Designing an antibody against a RelE/ParE family toxin

The target is a type II toxin-antitoxin system toxin of the RelE/ParE family, from Pseudomonadota.

Target sequence: MPSVIVTQSARADLVRLREFLLEHSTQAANRFGRTLADVLDALAVNPRLGRPVESVVGLHRLVIPFGAAGYVLHYRYITDADGLFVLTIRHSREQGD

The binder is an antibody Fv, with the starting sequence: VH: QVQLQQSGPEDVKPGASVKISCKASGYSITSEFTPFNWVKQSPGKGLEWLAHIWLNGNANYNPSLKSRATLTVDKSSSTVYLELRSLTSEDSSVYYCARAEINNPGFAMAYWGQGTTVTVSS VL: DIVMTQTPSSLPVSLGDQASISCRSSQSLLKSNGRTRLEWYLQKPGQSPKLLIYKVSNRASGVPDRFSGSGSGTDFTLKISRVEAEDLGIYYCFQSSQLPFTFGAGTKLELK

Backbone model:
């Protein structure tokens, strides 16, 4: 099973997203934390769960449904090192088309 | 409510293959993050986790299967299949499919099929 | 593979007794991310297994509060505060922290 590493950029995303949720609903912020933890554990077991992004080798895009909206997680799976690097996490409405 | 409906009993000879199905149905569109698991129970014995597969087709297998198993999925019908090859009497068992709750990614098997009995007899 | 050892293999009880079932793993189930994935299942005669406890101590939907799970590392316990007739059957612990996922051999809860 790969090591799942949350990069500094992704940690900054998580802080921002959690702070936004806390301003509106503590319950939603807690549920986001639990959902993300389960997704990261799923990625350790299935590193190819996200859809490949053909422009960059190993880059994957994973949509996480959450309430009426969702989150988009970009990660890179490096098979030679057996490592999975979470690069960004963004709300579906802050994604460019 | 999510239901897991498995195919009926199989009687087969040693050396044959069997392919059993598990169809998910119910209210919610199931999350693609919750894999379908296969669990074996031999007569008078406990439970053994065999394998799981996500709807995107990715799978992990228990090494105890010795590469004799293949999982496949038909996303359009929410149906997964377990194919077991080179069967012996040791494969005579009840085979369950099982899945986590639809709202969360995870591996805790909250939903179980009714089981499919496979009998390997000479 | 992580070996899950359950004790006892059989647990005779009277209705209303407290019951305690132990599950020990051959390796720590505590992941480097601080999470542990250990479940308890009950299988009644002629039925499919039923999820009781997930993530060590969380009761599944519809599971009575007389069931509780606890433990960490390699040692885990399922307790039933007052055994009822519907609780009889075989209990399995299950780890989903590391592939391959593994069950314990089971503990049969039965009447004296």
């Amino acid at each position: 099973m790969p090591s799942v590493i949350v990069t500094q950029s992704a940690r900054a995303d998580l802080v921002r997203l959690r702070e936004f949720l806390l301003e509106h609903s503590t319950q939603a912020a807690n549920r986001f934390g639990r959902t993300l933890a389960d997704v990261l554990d799923a990625l350790a077991v299935n590193p190819r769960l996200g859809r490949p992004v053909e422009s960059v080798v190993g880059l994957h895009r994973l949509v996480i449904p959450f309430g009426a909206a969702g989150y988009v997680l970009h990660y890179r799976y490096i098979t030679d090192a057996d490592g999975l690097f979470v690069l960004t996490i963004r709300h579906s409405r802050e994604q460019g088309d | 409510q999510v239901q897991l409906q498995q195919s009926g009993p199989e009687d087969v000879k040693p050396g044959a293959s069997v392919k059993i199905s598990c169809k998910a149905s119910g209210y919610s569109i199931t999350s693609e993050f919750t894999p379908f698991n296969w669990v074996k129970q031999s007569p008078g014995k406990g439970l053994e986790w065999l394998a799981h597969i996500w709807l995107n087709g990715n799978a992990n297998y228990n090494p105890s299967l010795k590469s004799r198993a293949t999982l496949t999925v038909d996303k359009s019908s929410s149906t997964v299949y377990l194919e077991l090859r080179s069967l012996t009497s040791e494969d005579s068992s009840v085979y369950y499919c099982a899945r986590a709750e639809i709202n969360n990614p995870g591996f805790a098997m909250a939903y179980w099929g009714q089981g499919t009995t496979v009998t390997v007899s000479s | 593979d992580i070996v899950m050892t359950q004790t006892p293999s059989s647990l005779p009880v009277s209705l209303g007794d407290q019951a305690s079932i132990s599950c020990r793993s051959s390796q720590s189930l505590l992941k480097s991310n601080g999470r542990t994935r250990l479940e308890w299942y009950l299988q009644k005669p002629g039925q499919s297994p039923k999820l009781l406890i997930y993530k060590v101590s969380n009761r599944a939907s519809g599971v009575p509060d007389r069931f509780s799970g606890s433990g960490s590392g390699t040692d885990f316990t399922l307790k039933i505060s007052r055994v009822e007739a519907e609780d009889l059957g075989i209990y399995y612990c299950f780890q989903s922290s590391q592939l391959p996922f593994t069950f314990g051999a089971g503990t049969k809860l039965e009447l004296k």

The site centers on the target's helical stretch from Arg31 to Val45, along with the following loop, the segment around Leu62 and Pro65, and the N-terminus. Binder residues are marked VH or VL, and all others belong to the target. Numbering is sequential along each chain.

All structures and binding effects here are computed, and none is measured. Each variant is built on the best design so far and compared with it.

1. What happens with VH P105K and VH F107I, both in CDR-H3? Prediction: computed binding goes down sharply. In the starting design, VH Pro105 rests against Asp38 and Val39, while VH Phe107 covers Asp41, Ala42 and Val45. The variant cannot be placed reliably, so its contacts offer no explanation.

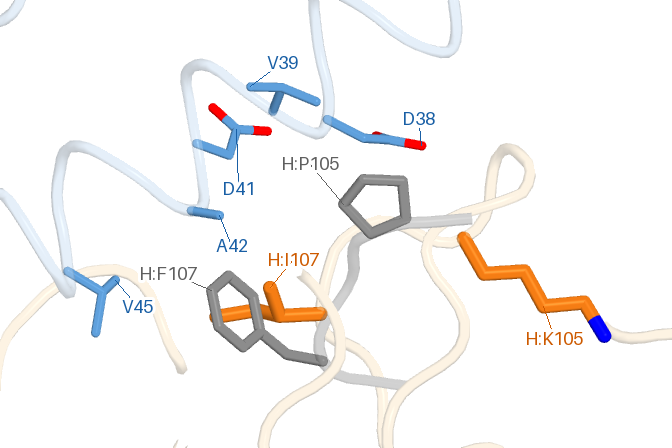
VH P105K and F107I near Asp38, Val39, Asp41, Ala42 and Val45, with old side chains gray, new ones orange and target residues blue. Each close-up shows one of several predicted models, with close polar atoms joined by dashes; the text goes by what most predictions agree on, which may be fewer bonds.

2. How about VH N60G with VL F101N? Prediction: the pair is very harmful. VH Asn60 in CDR-H2 hydrogen-bonds to the Val45 backbone, and VL Phe101 in CDR-L3 lies against the same residue. The variant's position is uncertain, but removing both side chains plausibly weakens the hold on this valine.

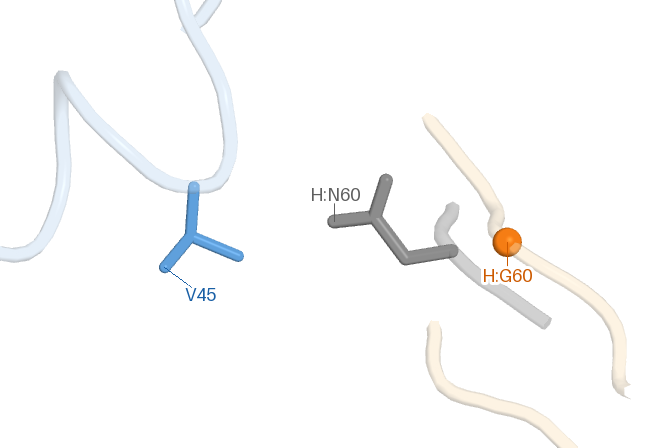
VH N60G beside target Val45.

3. What does VH F107R do alongside VL N33Q? Prediction: this is a much poorer binder. Arginine replaces the ring over Ala42 and Val45, and glutamine lengthens the CDR-L1 side chain that hydrogen-bonds to Asp41. No trustworthy complex emerges, and either mutation could be responsible.

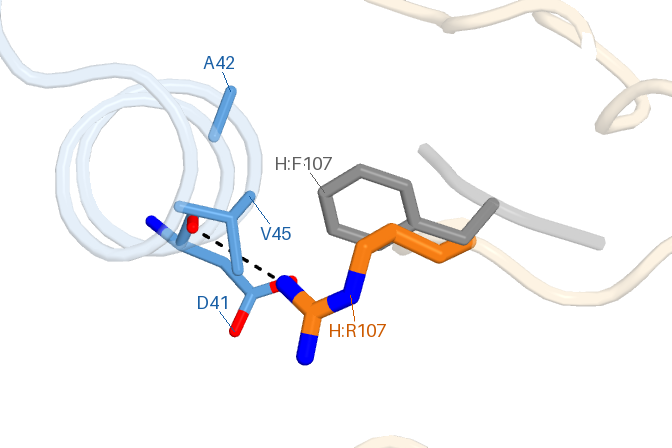
VH F107R with target Asp41, Ala42 and Val45.

4. What if CDR-L1 takes VL R35T and VL R37T? Prediction: the change is harmless. Both arginines form salt bridges with Asp41, and VL Arg37 also pairs with Asp38, whereas the threonines only graze Asp41. The arginines seem dispensable, perhaps because VL Lys31 and VL Lys55 still serve those aspartates.

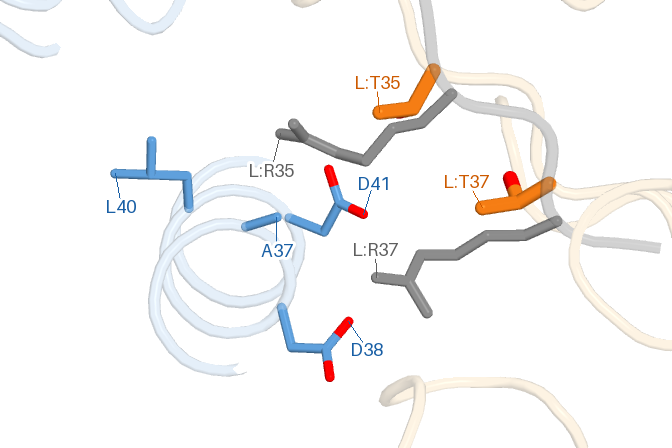
VL R35T and R37T near target Ala37, Asp38 and Asp41.

5. How does VH N58S fare with VL R35K? Prediction: affinity is expected to fall. VH Asn58 hydrogen-bonds to Asn46 and the Arg48 backbone, which a shorter serine may struggle to reach. Lysine keeps the charge that pairs with Asp41. That casts suspicion on the serine, though the modelled complex is too uncertain to tell.

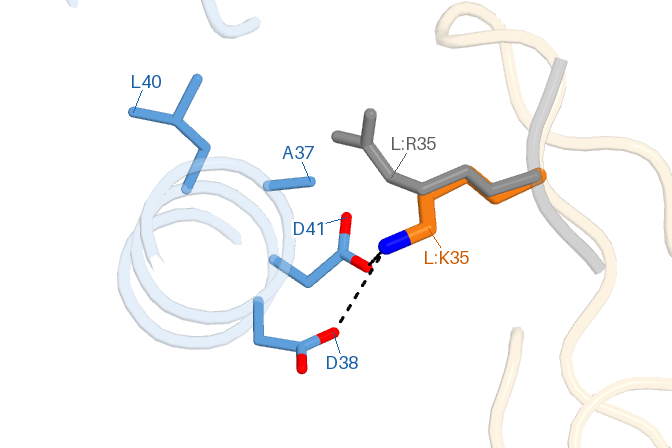
VL R35K near target Ala37, Asp38 and Asp41.

6. What comes of VH N56D and VL L99W? Prediction: computed binding goes down. In CDR-H2, the aspartate trades a hydrogen bond to the Arg48 backbone for one to Asn46. In CDR-L3, leucine touches both Met1 and Val45, but tryptophan keeps only Met1, so it may be too bulky to fit against both.

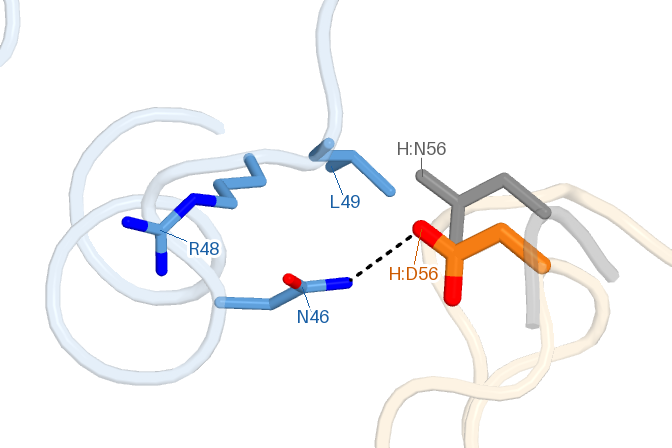
VH N56D with target Asn46, Arg48 and Leu49.

7. Do VH N104H and VL R35L make a difference? Prediction: binding stays about level. Histidine, like the CDR-H3 asparagine it replaces, only brushes the helix. The leucine keeps contact with Ala37 but gives up the Asp41 salt bridge, again suggesting that this charge is optional.

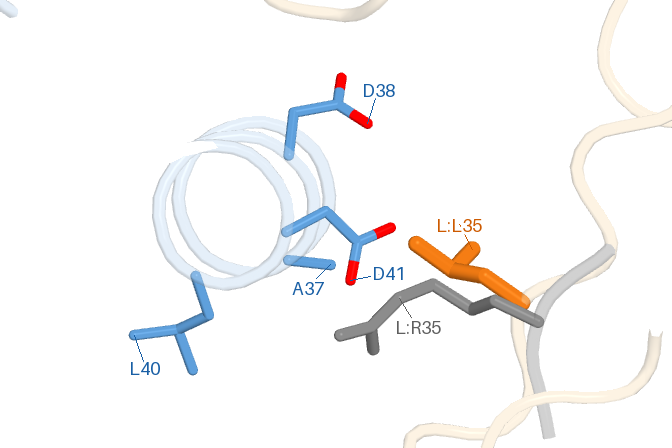
VL R35L beside target Ala37, Asp38 and Asp41.

8. What about VH F33Y with VH F107S? Prediction: affinity is essentially unchanged. In CDR-H1, VH Phe33 spans Leu49 and Leu62 through Pro65, while tyrosine contacts Val39, Leu49 and Pro65. The serine loses the ring's packing on the helix, though the VH Gly106 backbone gains a hydrogen bond to Asp38. A ring at VH 107 therefore looks nonessential.

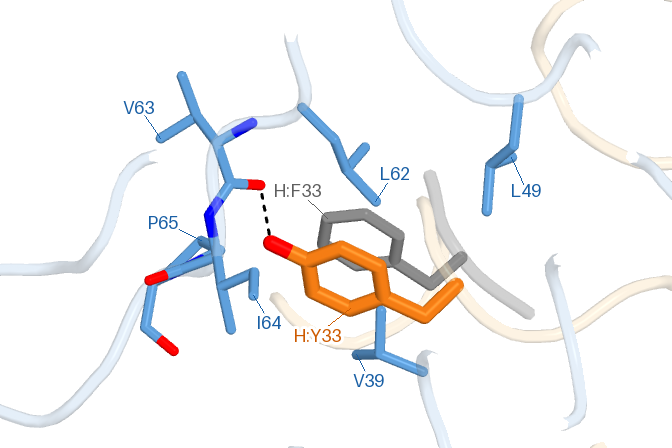
VH F33Y among target Val39, Leu49, Leu62 and Pro65.

9. What happens when VH N58D joins VH P105K? Prediction: the pair is harmless. Aspartate, similar in shape to asparagine, keeps the Asn46 hydrogen bond but loses the one to Arg48. The lysine scarcely meets Asp38, and VL Lys31 and VL Asn33 let go of Asp41. New bonds from the CDR-H3 backbone to Asp38 may compensate.

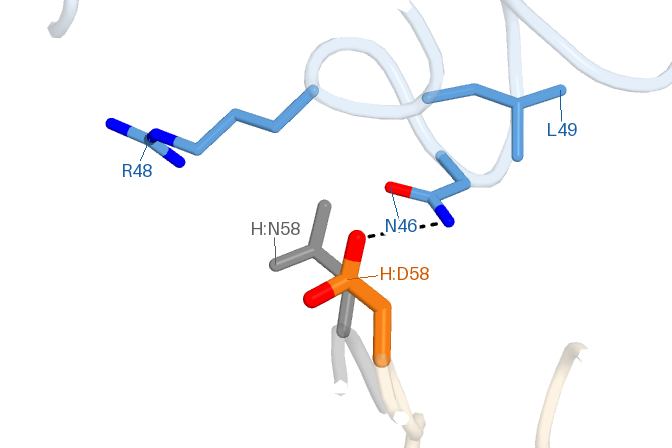
VH N58D with target Asn46, Arg48 and Leu49.

10. What does VH W54H do alone? Prediction: computed binding hardly moves. This CDR-H2 tryptophan lies across Val45, Asn46 and Leu49. The smaller histidine loses Val45 but adds a hydrogen bond to Asn46, apparently an even exchange.

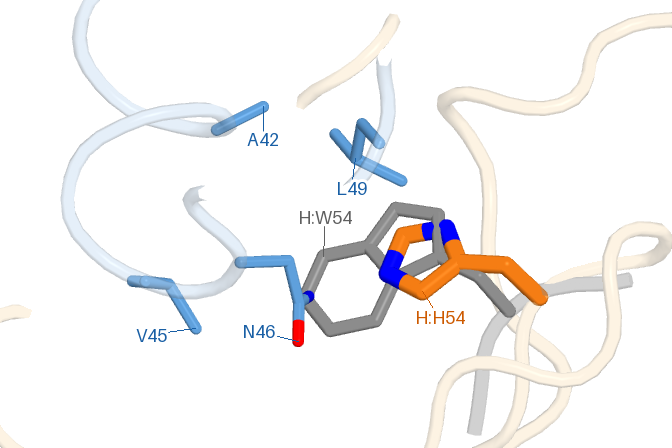
VH W54H near target Val45, Asn46 and Leu49.

11. And VH E32P with VL K31Q? Prediction: little effect on affinity is expected. VH 32, in CDR-H1, only skims Leu49 with either side chain. The glutamine forfeits the lysine's salt bridge to Asp41, probably tolerable because other VL charges remain nearby.

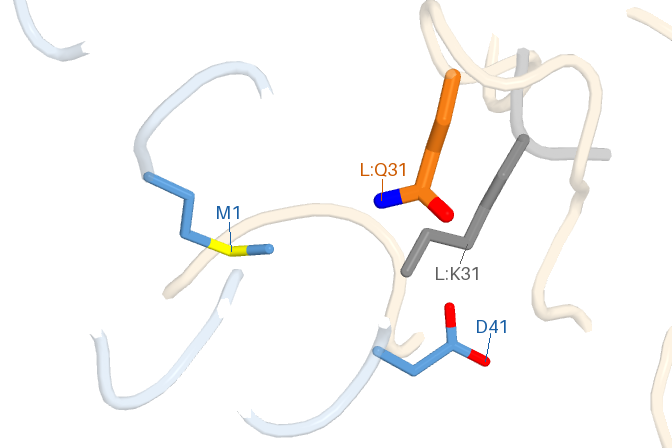
VL K31Q with target Met1 and Asp41.

12. How do VH F107L and VL N33Y fare? Prediction: together they are helpful, and both carry forward into a new best design so far. Leucine keeps Asp41 and Ala42 while releasing Val45. Tyrosine preserves the hydrogen bond to Asp41, and its ring also packs against that residue and Val4. In CDR-H3, VH Ile102 now meets Asp38 and VH Asn103 bonds to Thr35. The broader footprint may explain the gain, though neither mutation can be credited alone.

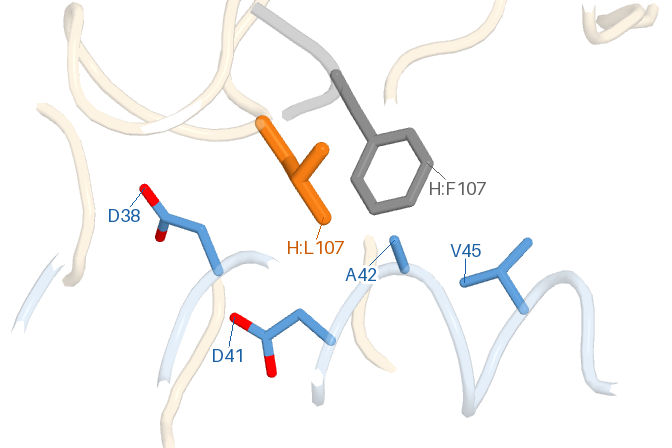
VH F107L over target Asp38, Asp41, Ala42 and Val45.

13. What follows from VL Y33Q and VL L99P? Prediction: the variant is a poorer binder. Glutamine bonds to the Val4 backbone but loses the tyrosine's packing and its link to Asp41. Proline still touches Met1, as leucine does. Losing the nonpolar surface at VL 33 is a plausible cause, although proline could also strain CDR-L3.

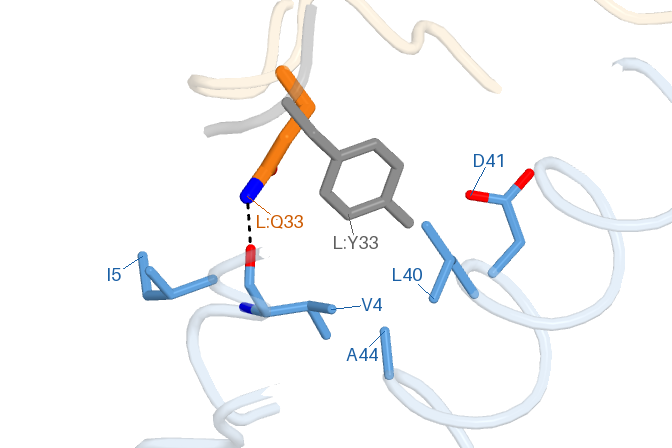
VL Y33Q near target Val4, Asp41 and Ala44.

14. What about VH W54L with VL Y33I? Prediction: binding is comparable. The leucine contacts Asn46 and Leu49 in place of Val45 and Asn46. Isoleucine loses Asp41 but packs against Val4 and Leu40, suggesting that nonpolar contact matters more here than the hydrogen bond. VH Asn60 also takes over the Asn46 bond from VH Asn58.

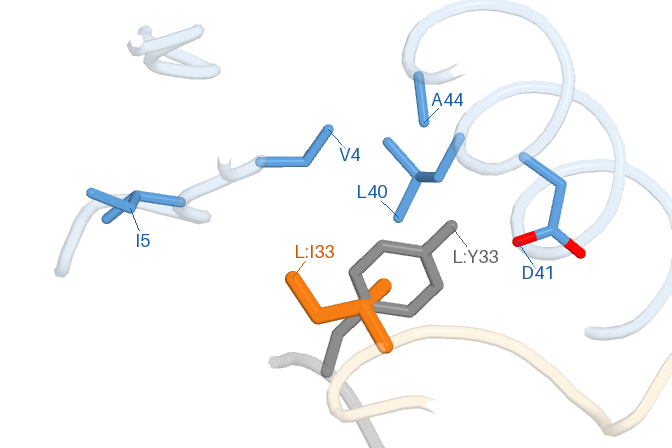
VL Y33I with target Val4, Leu40 and Asp41.

15. What results from VH F33G and VL R35I? Prediction: a large drop in affinity is expected. Glycine abandons the packing on Val39, Leu49, Leu62 and Pro65, and isoleucine loses salt bridges to Asp38 and Asp41. The binder shifts, and VH Ile102 and VH Asn103 lose their helix contacts. Since earlier variants tolerate an uncharged VL 35, the uncovered hydrophobic patch is the likelier cause.

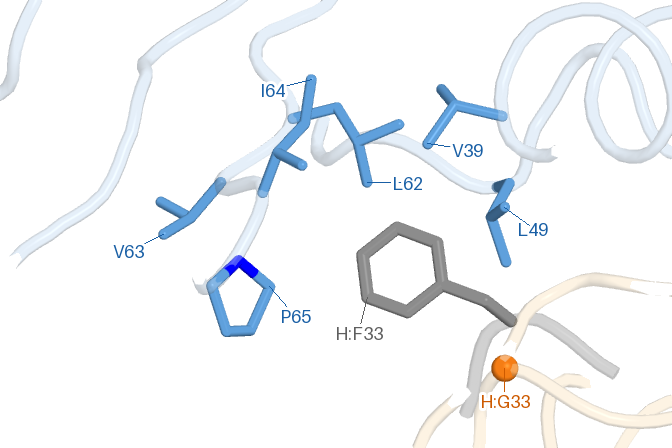
VH F33G near target Val39, Leu49, Leu62 and Pro65.

16. Do VH N56L and VH N60Y change anything? Prediction: they are harmless. By now, both CDR-H2 asparagines make only glancing contact, so there is probably little to lose. The leucine settles against Leu49 and the tyrosine stays marginal, with no net benefit.

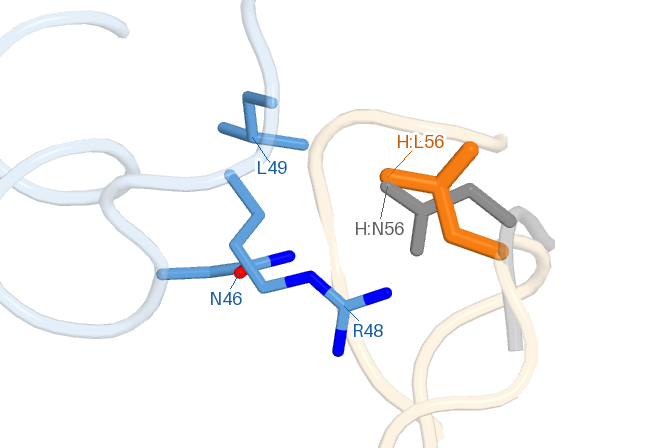
VH N56L beside target Asn46, Arg48 and Leu49.

17. What do VL A60F and VL L99F bring? Prediction: computed binding goes up, and both are kept in the best design so far. VL Phe99 bridges Met1 and Val45, where the leucine had come to touch only Met1. VL Phe101 switches from Val45 to Met1, and VL Lys55 gains a salt bridge to Asp41. VL 60, in CDR-L2, has no stable target contact before or after, so VL Phe99 is the likelier contributor, though it is not tested alone.

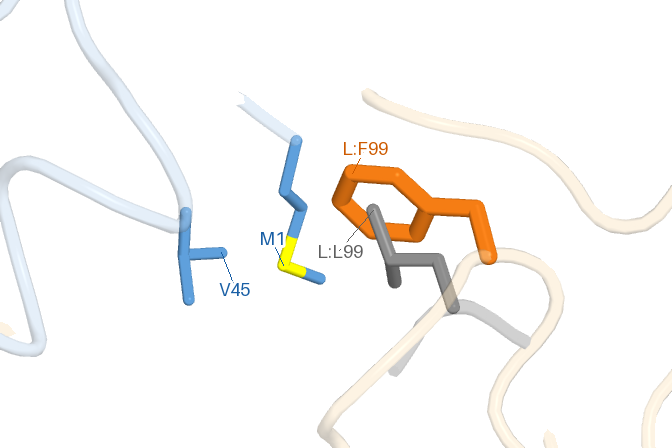
VL L99F with target Met1 and Val45.

18. What does VH F33L do by itself? Prediction: it is expected to enhance affinity, and it carries forward. Leucine keeps Leu49 and Leu62 but gives up Val39, Ile64 and Pro65, while VH Trp54 regains Leu49. The shorter contact list does not explain the gain. A compact hydrophobic side chain may simply fit better than a ring.

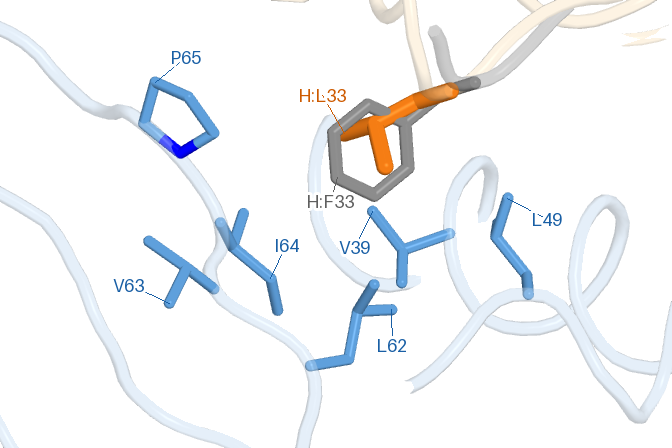
VH F33L among target Val39, Leu49, Leu62 and Pro65.

The best design overall combines VH F33L and F107L with VL N33Y, A60F and L99F. It is a far better predicted binder than the start, with a confidently modelled interface.

Final sequence: VH: QVQLQQSGPEDVKPGASVKISCKASGYSITSELTPFNWVKQSPGKGLEWLAHIWLNGNANYNPSLKSRATLTVDKSSSTVYLELRSLTSEDSSVYYCARAEINNPGLAMAYWGQGTTVTVSS VL: DIVMTQTPSSLPVSLGDQASISCRSSQSLLKSYGRTRLEWYLQKPGQSPKLLIYKVSNRFSGVPDRFSGSGSGTDFTLKISRVEAEDLGIYYCFQSSQFPFTFGAGTKLELK

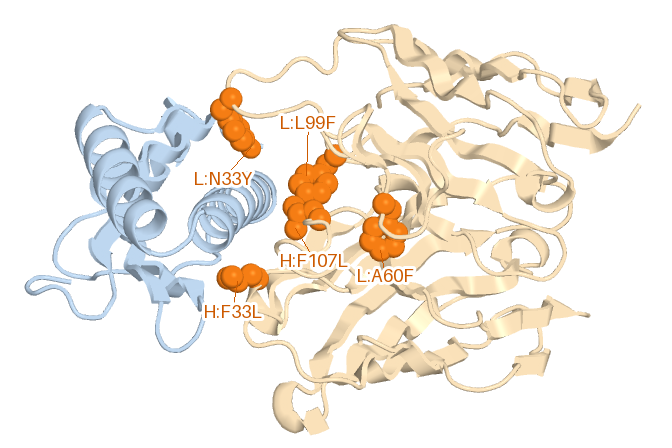
The final complex, with the target pale blue, the binder pale orange and side chains that differ from the start as orange spheres.

What does this target want from a binder? The predictions favor well-fitted hydrophobic side chains around a polar center. The clearest case is leucine at VH 33, against Leu49 and Leu62. They also favor, as parts of paired changes, leucine at VH 107 over Asp41 and Ala42, tyrosine at VL 33 against Val4 and Ala44, and phenylalanine at VL 99 across Met1 and Val45.

In the final model, VH Trp54 covers the end of the helix, VH Asn58 hydrogen-bonds to Asn46, and VH Asn103 bonds to Arg31, Arg34, Thr35 and Asp38. VL Lys31, VL Arg37 and VL Lys55 meet the acidic Asp38 and Asp41 surface with positive charge, though individual salt bridges appear replaceable.

The predictions most discourage glycine at VH 33, glutamine at VL 33, tryptophan or proline at VL 99, and removing both VH Asn60 and VL Phe101 from Val45. Isoleucine or arginine at VH 107 and serine at VH 58 also warrant caution. All of these warnings come from paired mutations, so the blame on any one residue is tentative.